# Editing a minibinder against the bacterial ribosome assembly protein YhbY

Target sequence: MALTPRQARYLSSLAHALDPVVRVGQNGVTDAVVDKTDKELENHELIKVKIDADRDGVKAAAETLTSGTHGDLVKIIGKIAILYRRRSKKPTIRLPAAD

Starting binder: DEEEEEMESMEEDFVEYLGGDLSPSQRRLARRIWRRAWRRAGRRSRSVAENQRRLERAIAEARRRIRAQ

Structure prediction before any mutation:
């Protein structure tokens, strides 16, 4: 289920002032980074990932992370990727209705 | 620089979330409400739950004040 534009805008606004909880460094998106991202998405549903790469590298890493965790990419801003994954059990974020 | 880019991007998302047909004065009001909501929070990391409460209050205030215009 892809996020609608309205839901993505809401989530982007909601992510304001959050600190990144995952960092992707020189070794790129390793299995350990995917596992950490999965756990952080389960804890928070909405997270920021800081990716130390150029523009193409940031995009590639974000795509790898969303594929590996089955999450949604909310937005990329500079070197920050904002990711979302709804928990089936006791979700904490109330999304606005789909358009 | 990166922090400023992030702030501007998220501020515009808030404005667009309120409505695509806002007037220039309504957009300026929405931006002011957004900035005020987060200014008092400082630069500290915030939980998602706290951010959601702040965002919902900002949305409600913006809608109320836009209706009053």
């Amino acid at each position: 289920m892809a996020l609608t534009p309205r839901q993505a805008r809401y989530l982007s606004s909601l992510a304001h002032a959050l600190d990144p909880v995952v960092r992707v460094g020189q070794n790129g998106v390793t299995d350990a980074v995917v596992d950490k991202t999965d756990k952080e998405l389960e804890n928070h549903e909405l997270i920021k990932v800081k990716i130390d790469a150029d523009r193409d590298g940031v995009k590639a890493a974000a795509e790898t992370l969303t594929s590996g965790t089955h999450g949604d990419l909310v937005k990329i801003i500079g070197k920050i990727a904002i990711l979302y994954r709804r928990r089936s059990k006791k979700p904490t974020i109330r999304l606005p209705a789909a358009d | 620089d990166e922090e400023e880019e992030e702030m501007e991007s998220m501020e515009e998302d808030f404005v667009e979330y309120l409505g695509g047909d806002l007037s220039p004065s309504q957009r300026r009001l929405a931006r002011r409400i957004w900035r005020r909501a987060w200014r008092r929070a400082g630069r500290r990391s915030r939980s998602v739950a706290e951010n959601q409460r702040r965002l919902e209050r900002a949305i409600a205030e913006a809608r109320r004040r836009i209706r009053a215009q």

Every structure and outcome described here was predicted by computation, and none was measured.

## 1. Y17V and R44Y

The starting design served as the first template, the running best against which a variant was compared. Its Tyr17, in helix 1, lay against the target's Arg6, Tyr10 and Pro96 and made a backbone hydrogen bond to Arg6. Arg44, in helix 2, only grazed target Ala17.

The predicted effect was strongly negative. Val17 touched target Arg9 and Tyr10 but lost Arg6 and Pro96, while Tyr44 found no lasting partner. Valine was probably too short to replace the ring, though either edit could have contributed.

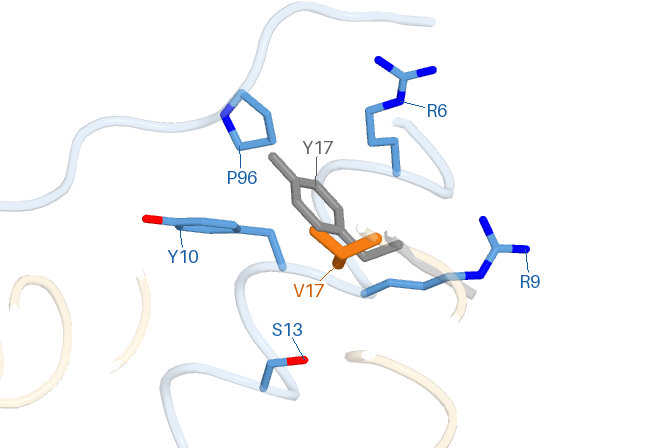
Y17V beside target Arg6, Arg9, Tyr10 and Pro96, with the old side chain gray, the new one orange and target residues blue. The close-ups each come from a single predicted structure, whose polar contacts are dashed; the description keeps to bonds found in a majority of the models.

## 2. E2D

Near the binder's N-terminus, Glu2 formed a salt bridge with target Lys50 and a hydrogen bond to the backbone of Lys79.

Shortening it was predicted to be harmless, and the template stayed. Asp2 kept the salt bridge but dropped the hydrogen bond, which apparently mattered little.

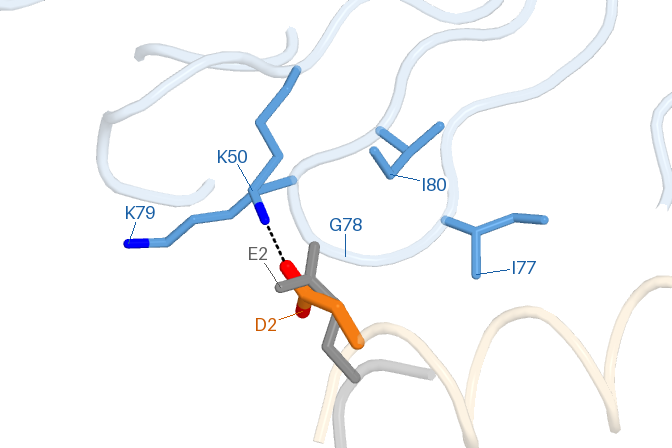
E2D with target Lys50, Ile77 and Lys79.

## 3. E5D and R63Q

The binder's Glu5, in helix 1, brushed target Ile77. Arg63, in helix 3, sat near another positive charge, target Arg6.

The variant ranked level with the template and was set aside. Asp5 remained marginal, Gln63 had no consistent contact, and binder Glu2 lost its bond to target Lys79. Removing the like-charge pairing brought no visible benefit.

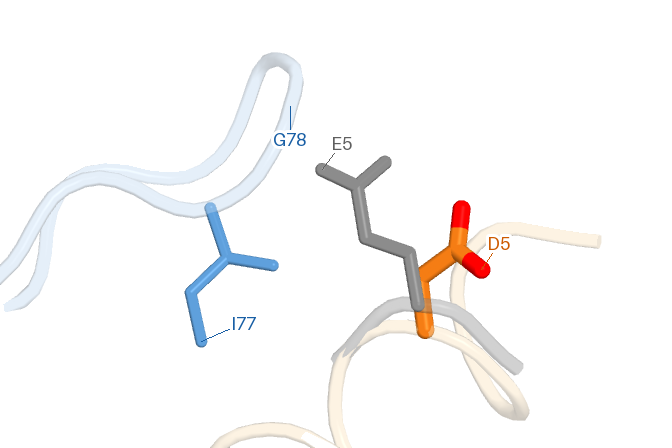
E5D near target Ile77 and Gly78.

## 4. Y17F and I59K

These edits removed the hydroxyl from binder Tyr17, the neighbor of target Arg6, Tyr10 and Pro96, and put a charge in place of Ile59, which rested on target Tyr10 from helix 3.

The result was a poorer predicted binder. Phe17 preserved the tyrosine's contacts, whereas Lys59 no longer held on to Tyr10. That made the lost hydrophobic contact the likelier cause, although the edits were not separated.

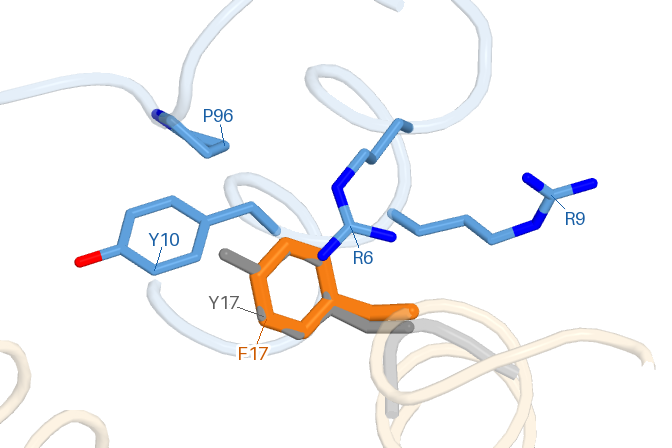
Y17F among target Arg6, Arg9, Tyr10 and Pro96.

## 5. R46H and E56S

Arg46, in the binder loop before helix 3, skimmed target Ala17 and Leu18. Glu56, within that helix, touched and hydrogen-bonded to target Tyr10.

The predicted effect was neutral, so neither edit was kept. His46 settled against Ala17, while Ser56 lost Tyr10. Binder Gln52 traded its own bond to Tyr10 for one to the backbone of target Thr92. Either the hydrogen bonds to Tyr10 were dispensable or the gains offset them.

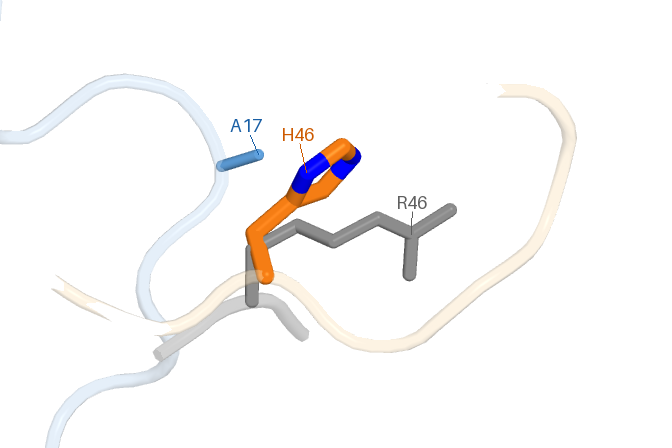
R46H next to target Ala17.

## 6. W34Y

From helix 2 of the binder, Trp34 leaned against target Ser13 and His16.

Tyrosine here ranked better, and this variant became the template. Tyr34 stayed against His16 and added a hydrogen bond to the backbone of Ser13. An aromatic ring tipped with a hydroxyl seemed to suit this partly polar stretch of target helix.

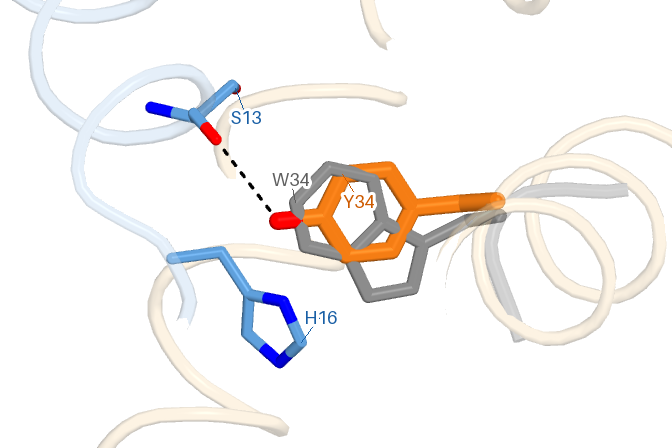
W34Y facing target Ser13 and His16.

## 7. F14Q

The binder's Phe14, in helix 1, engaged target Ser13 through a backbone hydrogen bond.

Glutamine was predicted to be very harmful. Gln14 still touched Ser13, but the bond was gone. Binder Tyr34 also lost its hold on target Ser13 and His16, and binder Gln52 left target Ile93. Such widespread losses suggested that the phenyl ring helped position the binder's helices.

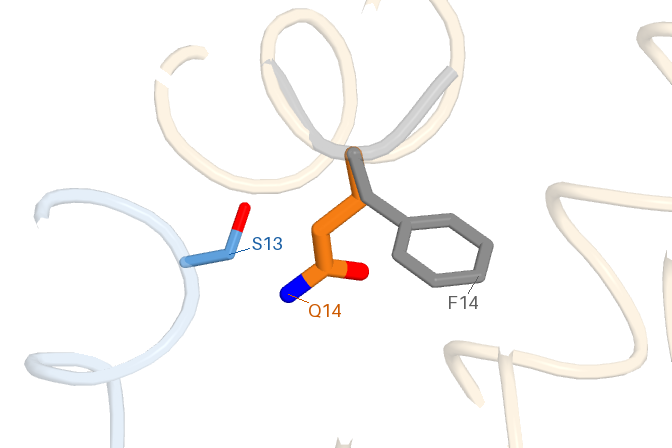
F14Q beside target Ser13.

## 8. E6M, F14W and L55Q

Binder Glu6 paired with target Lys48 and touched Ile77, while Phe14 had its backbone bond to target Ser13. Leu55, in helix 3, nestled among the target's Tyr10, Ser13 and Leu14.

Together the edits ranked worse. Met6 gave up the salt bridge and touched Ile77 and Ile80, Trp14 lost the backbone bond, and binder Tyr34 slipped off target His16. Gln55 kept leucine's neighbors and hydrogen-bonded to each. Those bonds may not have repaid the cost of burying a polar group, or the larger Trp14 may have fitted badly.

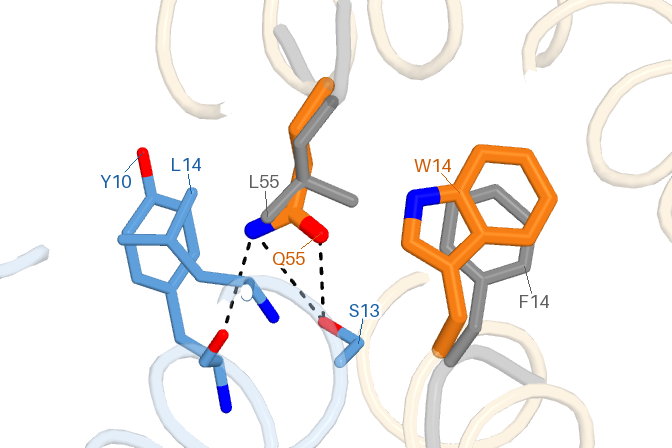
L55Q and F14W with target Tyr10, Ser13 and Leu14.

## 9. Y34Q and Q52M

The template's Tyr34 bonded to the backbone of target Ser13 and lay against His16. Gln52, in helix 3, hydrogen-bonded to target Tyr10 and the Arg94 backbone while touching Leu14 and Ile93.

This variant was a much poorer predicted binder. Gln34 hardly reached His16, Met52 retained only the nonpolar contacts, and binder Met10 lost target Ile77. Both edits removed hydrogen bonds, and one also removed a ring, so both were plausible causes.

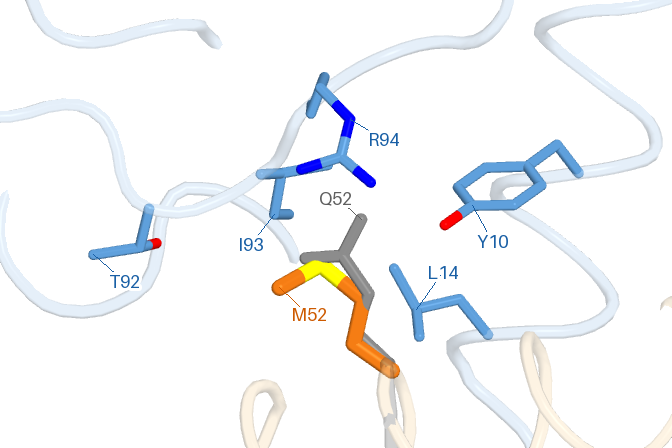
Q52M near target Tyr10, Leu14, Ile93 and Arg94.

## 10. Y34F, V48I and I59V

This variant took the hydroxyl off binder Tyr34, which faced target Ser13 and His16. In helix 3 it enlarged Val48, next to target Leu18 and Ile93, and trimmed Ile59, next to target Tyr10.

The predicted effect was negative. Ile48 kept the same partners, but Phe34 lost the hydrogen bond and made only glancing contact, and Val59 fell short of Tyr10. The missing hydroxyl and the shorter residue 59 were the likelier liabilities.

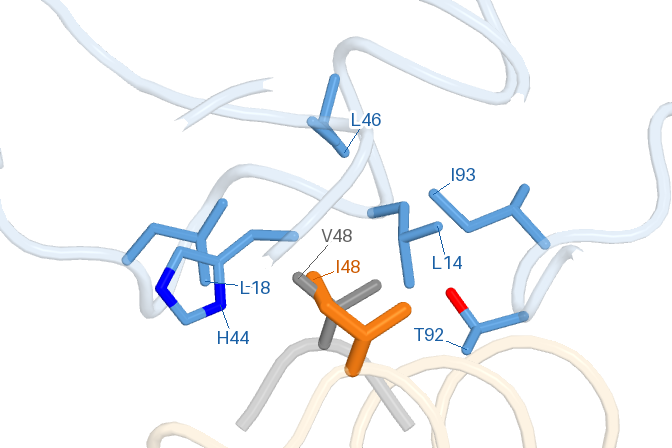
V48I with target Leu14, Leu18 and Ile93.

## 11. D13Y, V48I and L55M

In helix 1, binder Asp13 formed a salt bridge with target Lys75, hydrogen-bonded to Ser12 and touched Arg9. Val48 met target Leu18 and Ile93, and Leu55 met Tyr10, Ser13 and Leu14.

The combination ranked far worse. Tyr13 replaced the salt bridge with a hydrogen bond and lost the bond to Ser12. Met55 kept only Ser13, although Ile48 spread to target Leu14, His44 and Leu46. Losing the acid between Arg9 and Lys75, leucine's close fit, or both probably outweighed that gain.

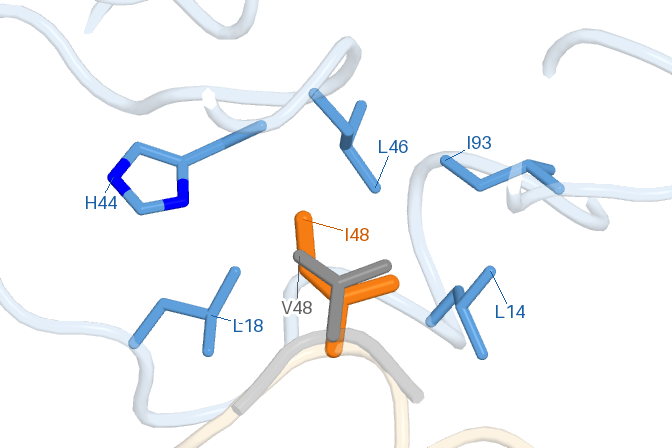
V48I among target Leu14, Leu18, His44, Leu46 and Ile93.

## 12. S9Y and I59V

Binder Ser9, in helix 1, hydrogen-bonded to Lys75 and touched Ile77 on the target's sheet. Ile59 rested on target Tyr10.

The pair was predicted to be harmful. Tyr9 lay against Lys75 and Ile77 without the hydrogen bond, and Val59 again missed Tyr10. Binder Tyr34 and Asn51 also lost contacts with target His16. Every variant altering Ile59 fared worse, which hinted at its value, though it was never edited alone.

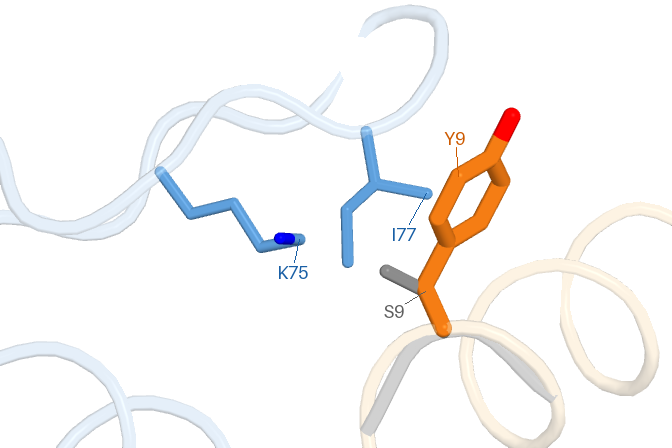
S9Y beside target Lys75 and Ile77.

## 13. V48I

Here the only edit was to binder Val48, the neighbor of target Leu18 and Ile93.

It ranked about the same, leaving the template in place. Ile48 touched the same residues, while binder Trp38 gained target Ala17 and Asn51 lost its bond to the target's His16 backbone. This tolerance pointed to the accompanying edits as the problem in variants 10 and 11.

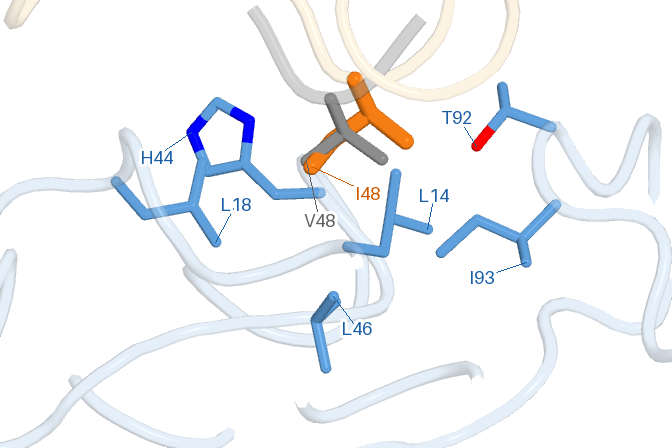
V48I on its own, with target Leu14, Leu18 and Ile93.

## 14. S9E, M10Y and N51V

Binder Ser9 contacted target Lys75 and Ile77, and Met10 lay across Ala15, His16 and Ile77. Asn51, in helix 3, hydrogen-bonded to the backbone of target Leu14 and His16.

This was a better predicted binder, and all three edits entered the template. Glu9 formed a salt bridge with Lys75. The binder's new Tyr10 kept methionine's partners, added target Ser12 and Ile82, and hydrogen-bonded to Lys48. Val51 made nonpolar contact with Leu14 and Ala17.

Binder Glu2 and Glu6 lost their salt bridges, so charge pairing and fuller packing nearer the center may have counted for more. No single edit could be credited.

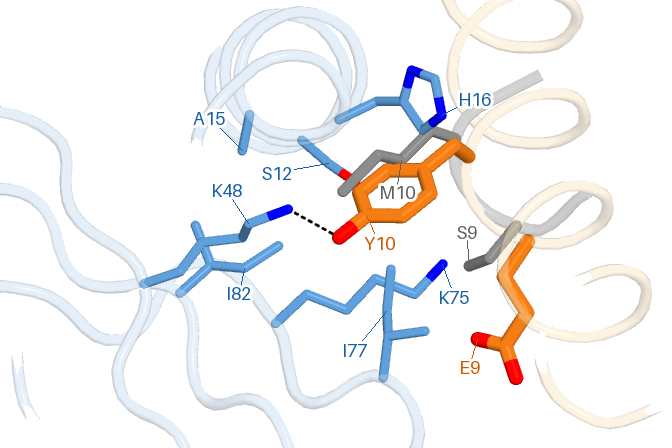
M10Y and S9E with target Ser12, His16, Lys48, Lys75, Ile77 and Ile82.

## 15. G20L and G42I

Neither binder Gly20, in the loop after helix 1, nor Gly42, in helix 2, had any persistent contact with the target.

The predicted effect was positive, and the template took both edits. Leu20 merely brushed target Arg9, and Ile42 did the same to Ala17. Binder Glu16 gained a salt bridge with Arg9, and Tyr34 moved from target Ser13 to a hydrogen bond with His16. The new side chains' light contacts explained little, but replacing flexible glycines may have steadied the binder.

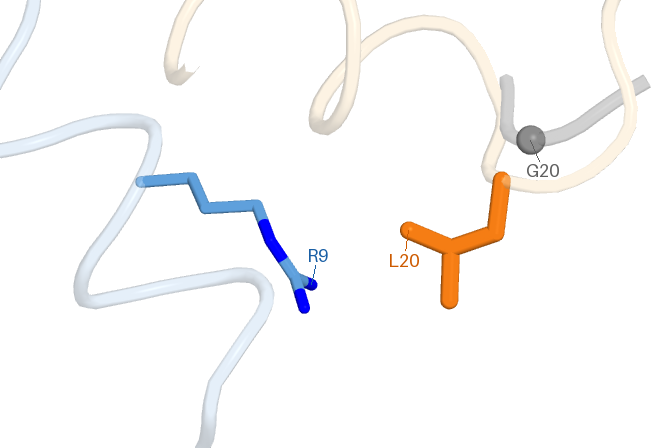
G20L near target Arg9.

## 16. E6A

By now, binder Glu6 touched only target Ile77.

Alanine was predicted to be harmless but offered no gain, so the template was unchanged. Ala6 just skimmed Ile77. With its salt bridge already gone, the glutamate apparently contributed little.

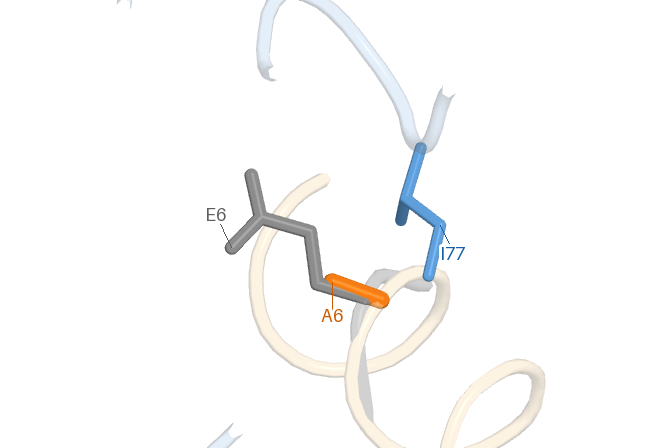
E6A beside target Ile77.

## 17. S45N

Ser45, in the binder loop between helices 2 and 3, had no regular partner on the target.

The variant ranked worse and was dropped. Asn45 had no such partner either, so the contacts did not explain the result.

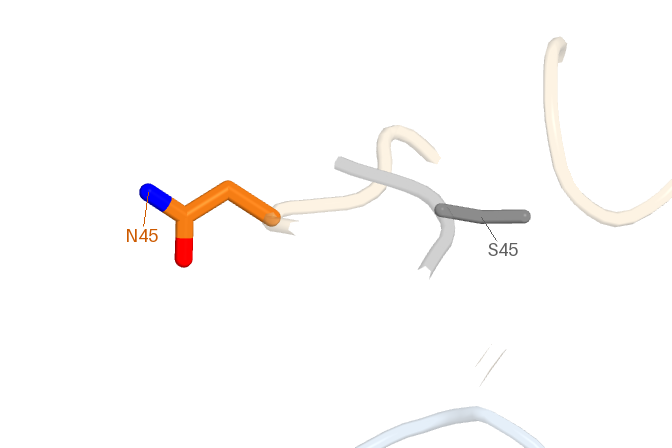
S45N, with the old binder laid onto the new pose and no target residue close enough to draw.

## The best design and what YhbY wants

The best design was variant 15, which carried S9E, M10Y, G20L, W34Y, G42I and N51V. It ranked far better than the start, with a confidently predicted interface.

Final binder: DEEEEEMEEYEEDFVEYLGLDLSPSQRRLARRIYRRAWRRAIRRSRSVAEVQRRLERAIAEARRRIRAQ

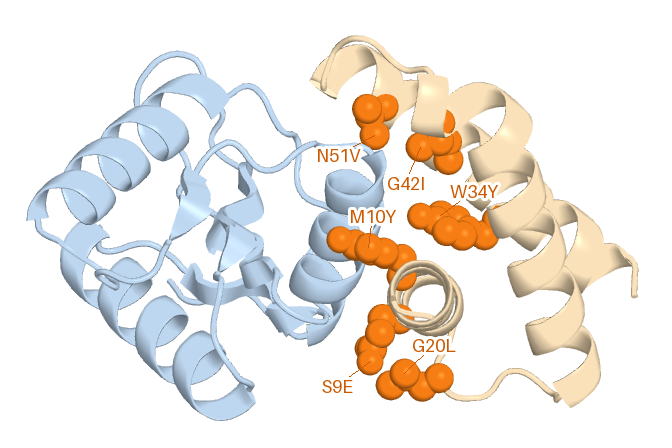
The final complex, with the target pale blue, the binder pale orange and side chains that differ from the start as orange spheres.

The predictions favored a binder that covered the target helix from Arg6 to Ala17 and reached the neighboring strands. In binder helix 1, that meant acids at positions 9, 13 and 16, facing target Lys75 and Arg9. It also meant aromatic rings: tyrosine at 10 toward target His16, Lys48 and Ile77, phenylalanine at 14 by Ser13, and a ring at 17 against Arg6, Tyr10 and Pro96. In helix 2, tyrosine at 34 supplied both a ring and a hydrogen bond near Ser13 and His16.

In helix 3, the favored design placed hydrophobic Val48, Val51, Leu55 and Ile59 along the target's Tyr10, Leu14, Ala17 and Ile93, with Gln52 bonding to the Arg94 backbone. Bulkier residues in place of binder glycines 20 and 42 helped as a pair, while positions 2, 5, 6, 48 and 63 tolerated the substitutions in the neutral variants.

The predictions argued most directly against glutamine at 14 and asparagine at 45. With less certainty, because the edits came in groups, they also disfavored removing the acid at 13, the ring at 17, the hydroxyl at 34 or the amide at 52, and replacing Leu55 or Ile59.